Mutating a minibinder against a four helix bundle sensory module

The target is a four helix bundle sensory module for signal transduction from Bacillaceae, possibly one domain of a larger protein.

Target sequence: MKQNRKRKWIIIAILLLLANTYFYPYSNLSLNKSYSYNADNVMVRGYVKELRDFKKVYKNDLKENVFSEDITSRVDYLLLMSEQEWLVKEEASKMKPSYLYSLYEDMKILKESLMELESEKNFSQETESYLTYAIIRCKSIQKQILYILNSKNDSRYDLQTLYHNLQVGFMGFFGIFTSYYEAAKREKLN

Starting binder sequence: MEEEKKELLEILDLIGTPMSPKEREEAKEKGLEKYFGMTYEEQRKAQKEILEKIIKLEEEEKK

Every structure and binding outcome described here is a computational prediction, not a measurement.

1. The first trial mutates the binder from E to Q at position 59, in helix 3, where the glutamate only grazes target Q125 and E126. In terms of predicted binding, this is neither a gain nor a loss, and the starting design remains the parent sequence. The glutamine is just as peripheral, so the charge here seems to matter little.

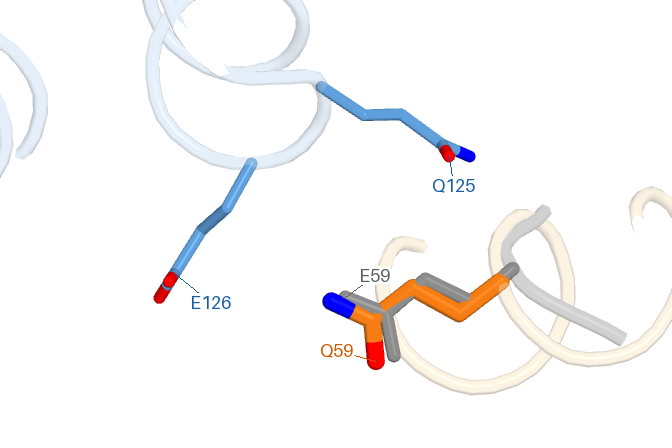
E to Q at position 59 beside target Q125 and E126, with the old side chain gray, the new one orange and target residues blue. In every panel, a dashed line is a polar contact in that particular model; only those that persist from model to model count as bonds in the text.

2. The mutation is L to Y at position 9, in helix 1, where the leucine rests against target Y133. Afterward, the binder is predicted to hold the target far more loosely than the parent sequence does. No reliable bound arrangement emerges, so the cause is uncertain, but a bulky, rigid ring may not fit here.

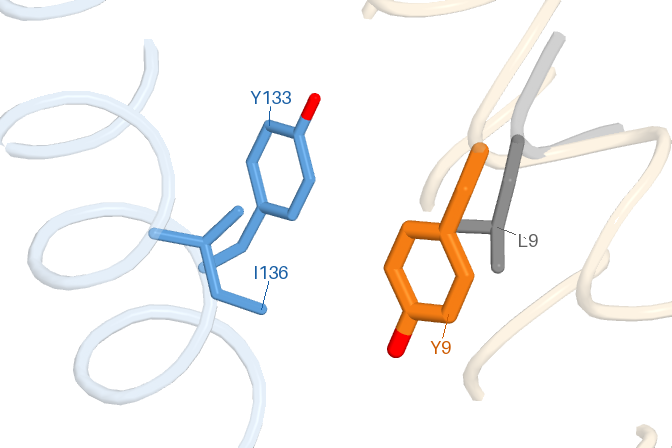
L to Y at position 9, with target Y133 and I136.

3. This trial combines Q to N at position 47 with L to K at position 51, both in helix 3. The glutamine hydrogen-bonds to the backbone of target G172 and lies against I176, while the leucine contacts target Y130 and Y133. The computed result is a large loss, with no dependable placement of the binder. Asparagine may be too short to reach the backbone, and lysine puts a charge against aromatic rings, but the two effects cannot be separated.

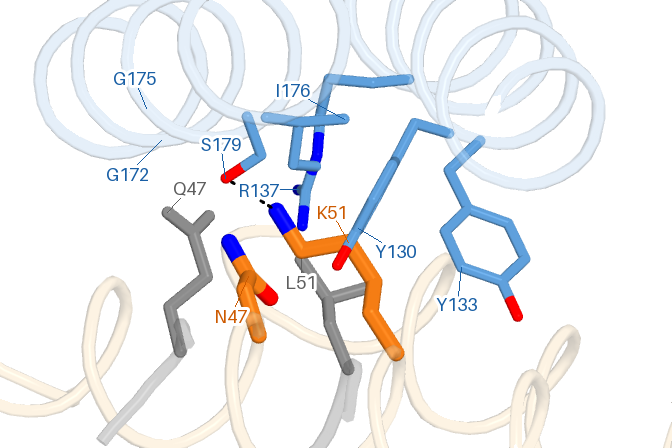
Q to N at position 47 and L to K at position 51, with target Y130, Y133, G172 and I176.

4. The mutation is E to L at position 58, in helix 3, where the glutamate hydrogen-bonds to target S129 and Y133. Predicted affinity falls sharply, and the complex no longer has a well-defined structure. A leucine side chain cannot accept hydrogen bonds, so it probably leaves both target hydroxyls without their partner.

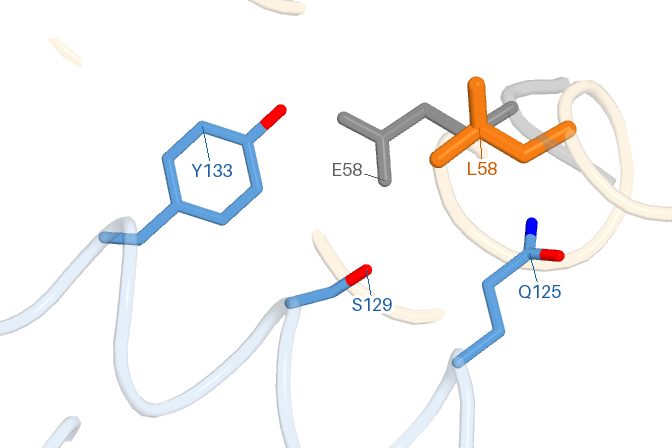
E to L at position 58, with target Q125, S129 and Y133.

5. Helix 3 receives R to Y at position 44 and Q to I at position 47. The arginine lies against target G175 and hydrogen-bonds to its backbone and to T178 and S179, while the glutamine engages target G172 and I176. The variant is modelled as a far looser binder, with no trustworthy docking. Losing this polar network is a plausible cause, though neither mutation can be blamed alone.

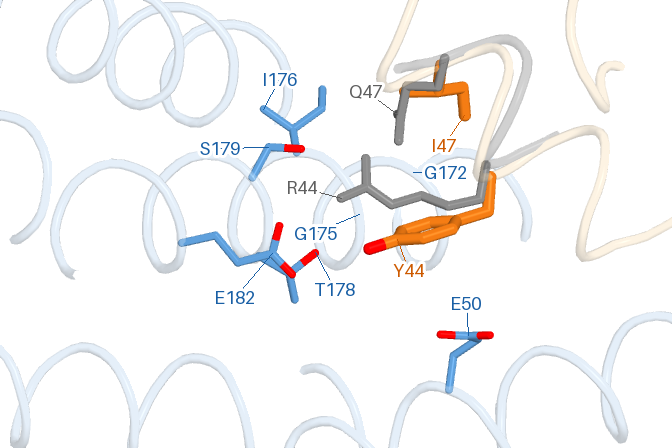
R to Y at position 44 and Q to I at position 47, laid onto the earlier design's pose, with target G172, G175, T178 and S179.

6. The binder's loop receives T to L at position 17 and P to I at position 18. The threonine only brushes target N165 and V168, and the proline sits against target H164 and N165. This variant is predicted to bind more strongly and becomes the parent sequence. L17 now nestles against target N165 and V168, while I18 contacts target T161 and H164 and makes a backbone hydrogen bond to N165. Binder G16 also gains a backbone hydrogen bond to target H164, and binder Q43 meets target V168. Larger nonpolar side chains probably cover this patch better, and replacing proline frees a backbone NH, but the credit belongs to the pair.

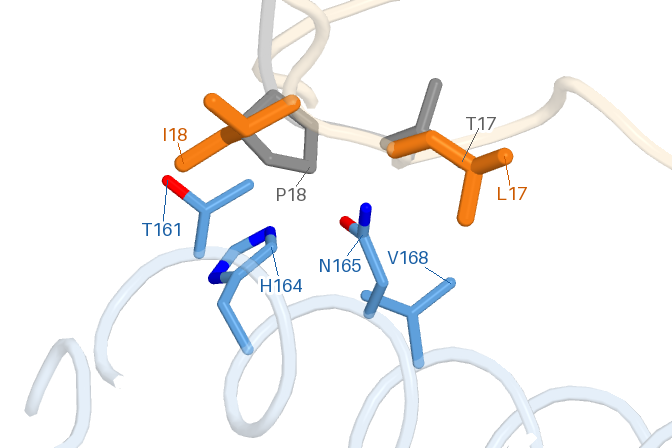
T to L at position 17 and P to I at position 18, with target T161, H164, N165 and V168.

7. The mutation is L to E at position 51, whose leucine lies against target Y130 and Y133. For predicted binding, this is a large step backward. The glutamate keeps Y130 and hydrogen-bonds to target S179, but loses Y133. Binder R44 gives up its own bond to S179, and a new salt bridge between binder D13 and target R137 does not rescue the variant. Partly burying a charge among aromatic rings probably costs more than the new polar contacts return.

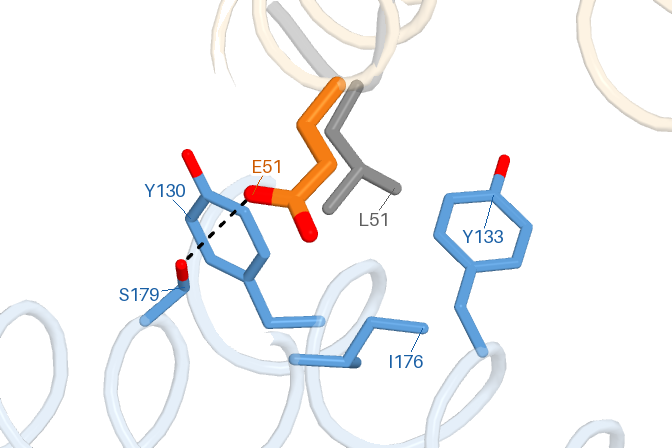
L to E at position 51, with target Y130, Y133, I176 and S179.

8. The mutation is E to L at position 59, where the glutamate skims target Q125 and E126. The binder is expected to hold on about as tightly as the parent sequence, which is retained. The leucine makes fuller contact with both residues, but nonpolar contact with this polar edge apparently earns little.

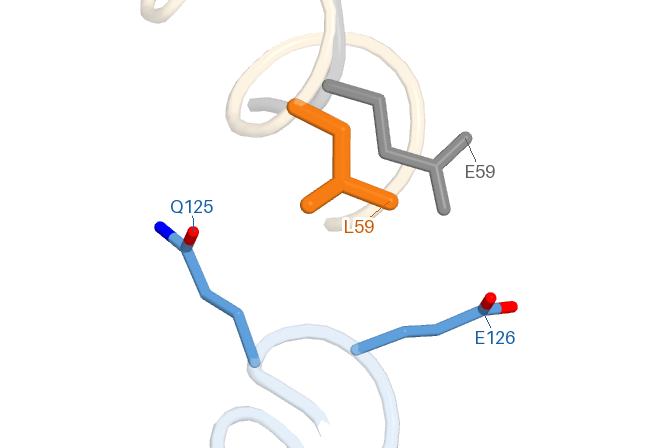
E to L at position 59, with target Q125 and E126.

9. The mutation is E to Q at position 41, in helix 3, where the glutamate has only slight contact with target G46. The computed result is parity, so the parent sequence stands. The glutamine settles against G46 and hydrogen-bonds to its backbone. That bond may simply replace one to water, leaving no net benefit.

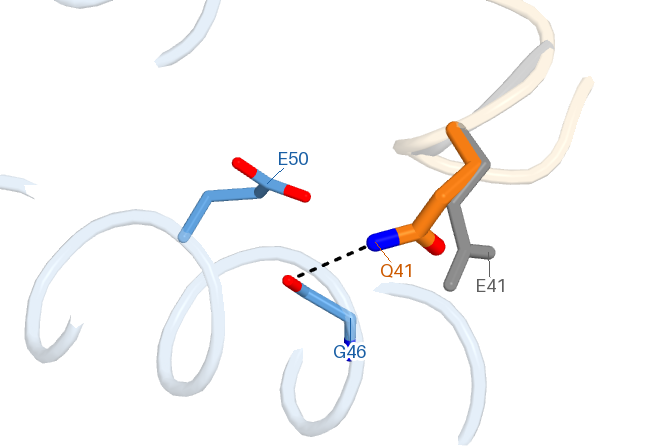
E to Q at position 41, with target G46 and E50.

10. The mutation is K to A at position 62, at the end of helix 3, where the lysine leans on target Q125. Predicted affinity roughly matches that of the parent sequence, which is kept. Alanine hardly reaches Q125, suggesting that the original contact contributes little.

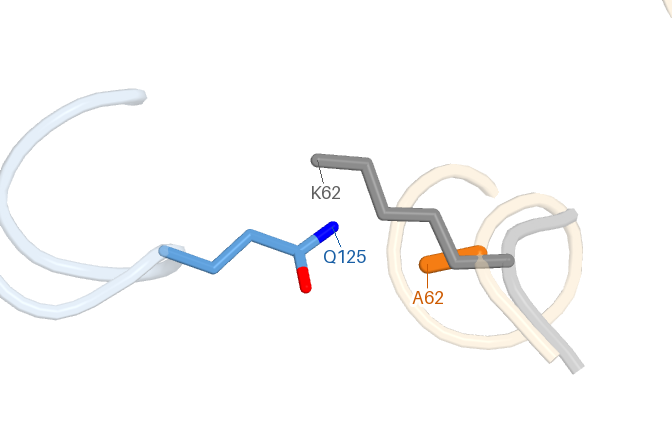
K to A at position 62, with target Q125.

11. The mutation is L to W at position 51, again replacing the leucine beside target Y130 and Y133. The modelled variant is a much looser binder. Tryptophan keeps both tyrosines and adds target S129 and I176, but binder R44 loses its hydrogen bonds to target T178 and S179. The large ring probably displaces helix 3. Together with the glutamate result, this suggests that both size and nonpolar character matter here.

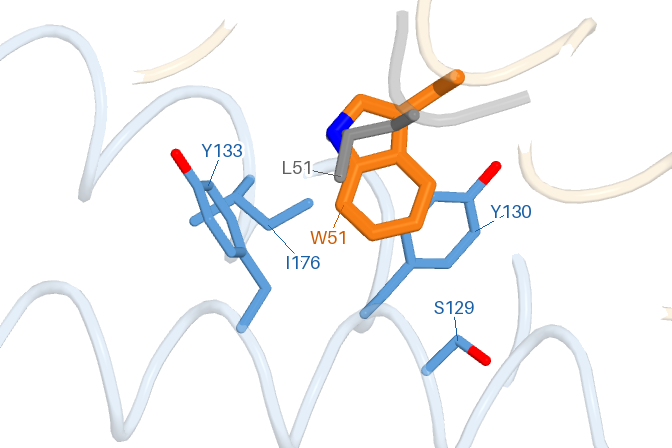
L to W at position 51, with target S129, Y130, Y133 and I176.

12. The mutation is Y to L at position 40, in helix 3, where the tyrosine spreads over target M43, G46, Y47, E50 and M171. The variant is predicted to bind about as strongly, and the parent sequence is unchanged. Leucine retains only G46 and Y47. Meanwhile, binder R44 leaves target G175 and forms a salt bridge with target E50 and a hydrogen bond to the M171 backbone, which may offset the lost packing.

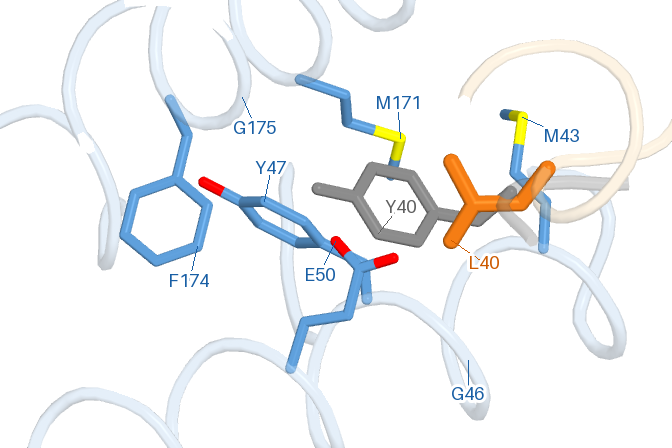
Y to L at position 40, with target M43, G46, Y47, E50 and M171.

13. The mutation is M to P at position 19, a loop residue with no lasting contact with the target. In terms of predicted binding, this is an improvement, and the variant becomes the parent sequence. The proline makes no steady contact either, so contacts do not explain the gain. It may stiffen the loop in a shape that presents binder L17 and I18 to the target.

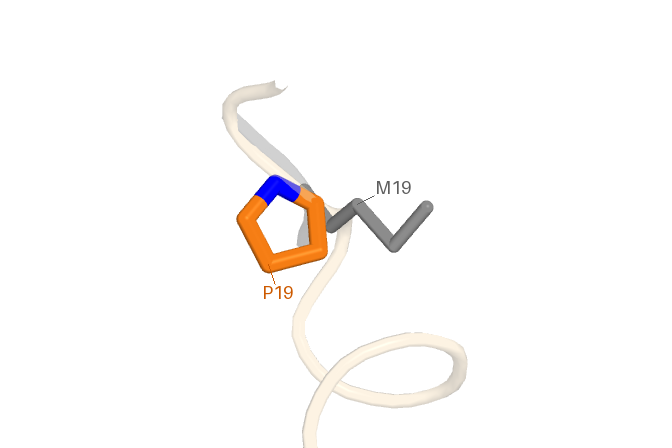
M to P at position 19, with no target residue close enough to be drawn.

14. The mutation is S to T at position 20, another loop residue that stays clear of the target. The binder is predicted to hold on about as tightly as before, so the parent sequence stays. Threonine also remains out of contact, and its extra methyl group seems to be of little consequence.

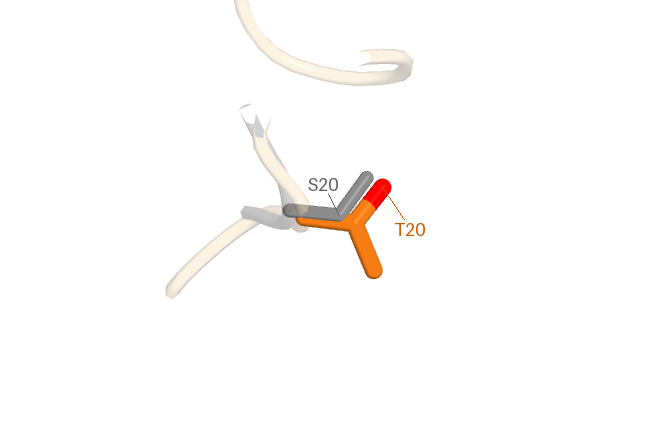
S to T at position 20, with no target residue close enough to be drawn.

15. This trial pairs L to I at position 9 with E to M at position 59. The leucine contacts target Y133, and the glutamate grazes target Q125 and E126. The computed outcome is parity with the parent sequence, which is retained. Isoleucine preserves the Y133 contact, as suits its similar size, and methionine lies against Q125. Position 59 again appears permissive.

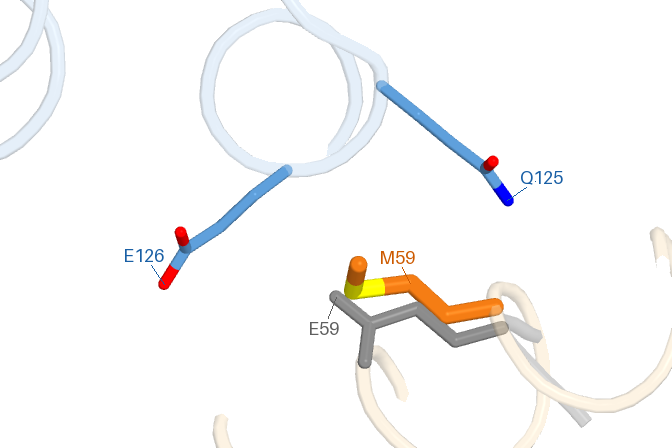
E to M at position 59, with target Q125 and E126.

16. This trial pairs L to K at position 9 with K to Q at position 63. The leucine rests on target Y133, while the terminal lysine has no persistent target contact. Predicted affinity is about level, and the parent sequence is kept. Q63 stays off the target, and K9 still contacts Y133, probably through its hydrocarbon stem while its charge reaches water. The earlier loss with tyrosine therefore looks more like a matter of shape than of polarity.

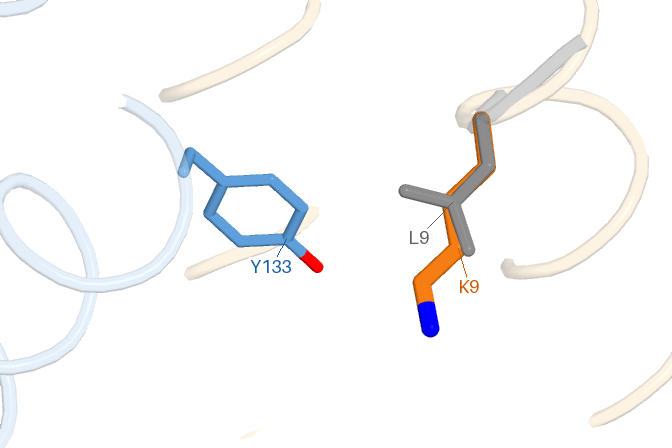
L to K at position 9, with target Y133.

The best design comes from trial 13 and carries T to L at position 17, P to I at position 18 and M to P at position 19. It is predicted to bind far better than the starting design, with a confidently modelled interface.

Final binder sequence: MEEEKKELLEILDLIGLIPSPKEREEAKEKGLEKYFGMTYEEQRKAQKEILEKIIKLEEEEKK

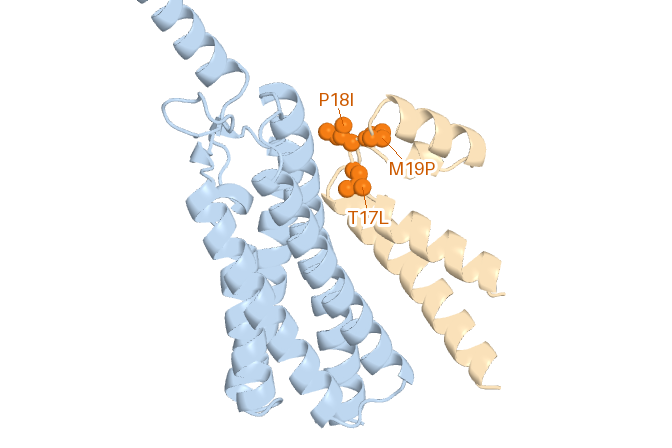
The whole final complex, with the target pale blue, the binder pale orange and side chains that differ from the start as orange spheres.

Against this target, the predictions favor a helix 3 that combines close packing with well-placed hydrogen bonds. Binder position 51 suits a medium nonpolar side chain, leucine, against target Y130 and Y133, with binder I54 and I55 packing nearby. Position 58 suits an acceptor such as glutamate for target S129 and Y133. Long polar side chains, R44 and Q47, reach the target from G172 to S179, although they were only mutated in pairs. In the loop, the predictions favor nonpolar L17 and I18 together over target T161, H164, N165 and V168, followed by proline at position 19.

Binder positions 20, 41, 59, 62 and 63 tolerate the substitutions tried, position 40 accepts leucine, and position 9 accepts nonaromatic side chains that can lie against target Y133. The predictions argue against tyrosine at position 9, a charge or a large ring at position 51, leucine at position 58, and removing the polar side chains at positions 44 and 47 together.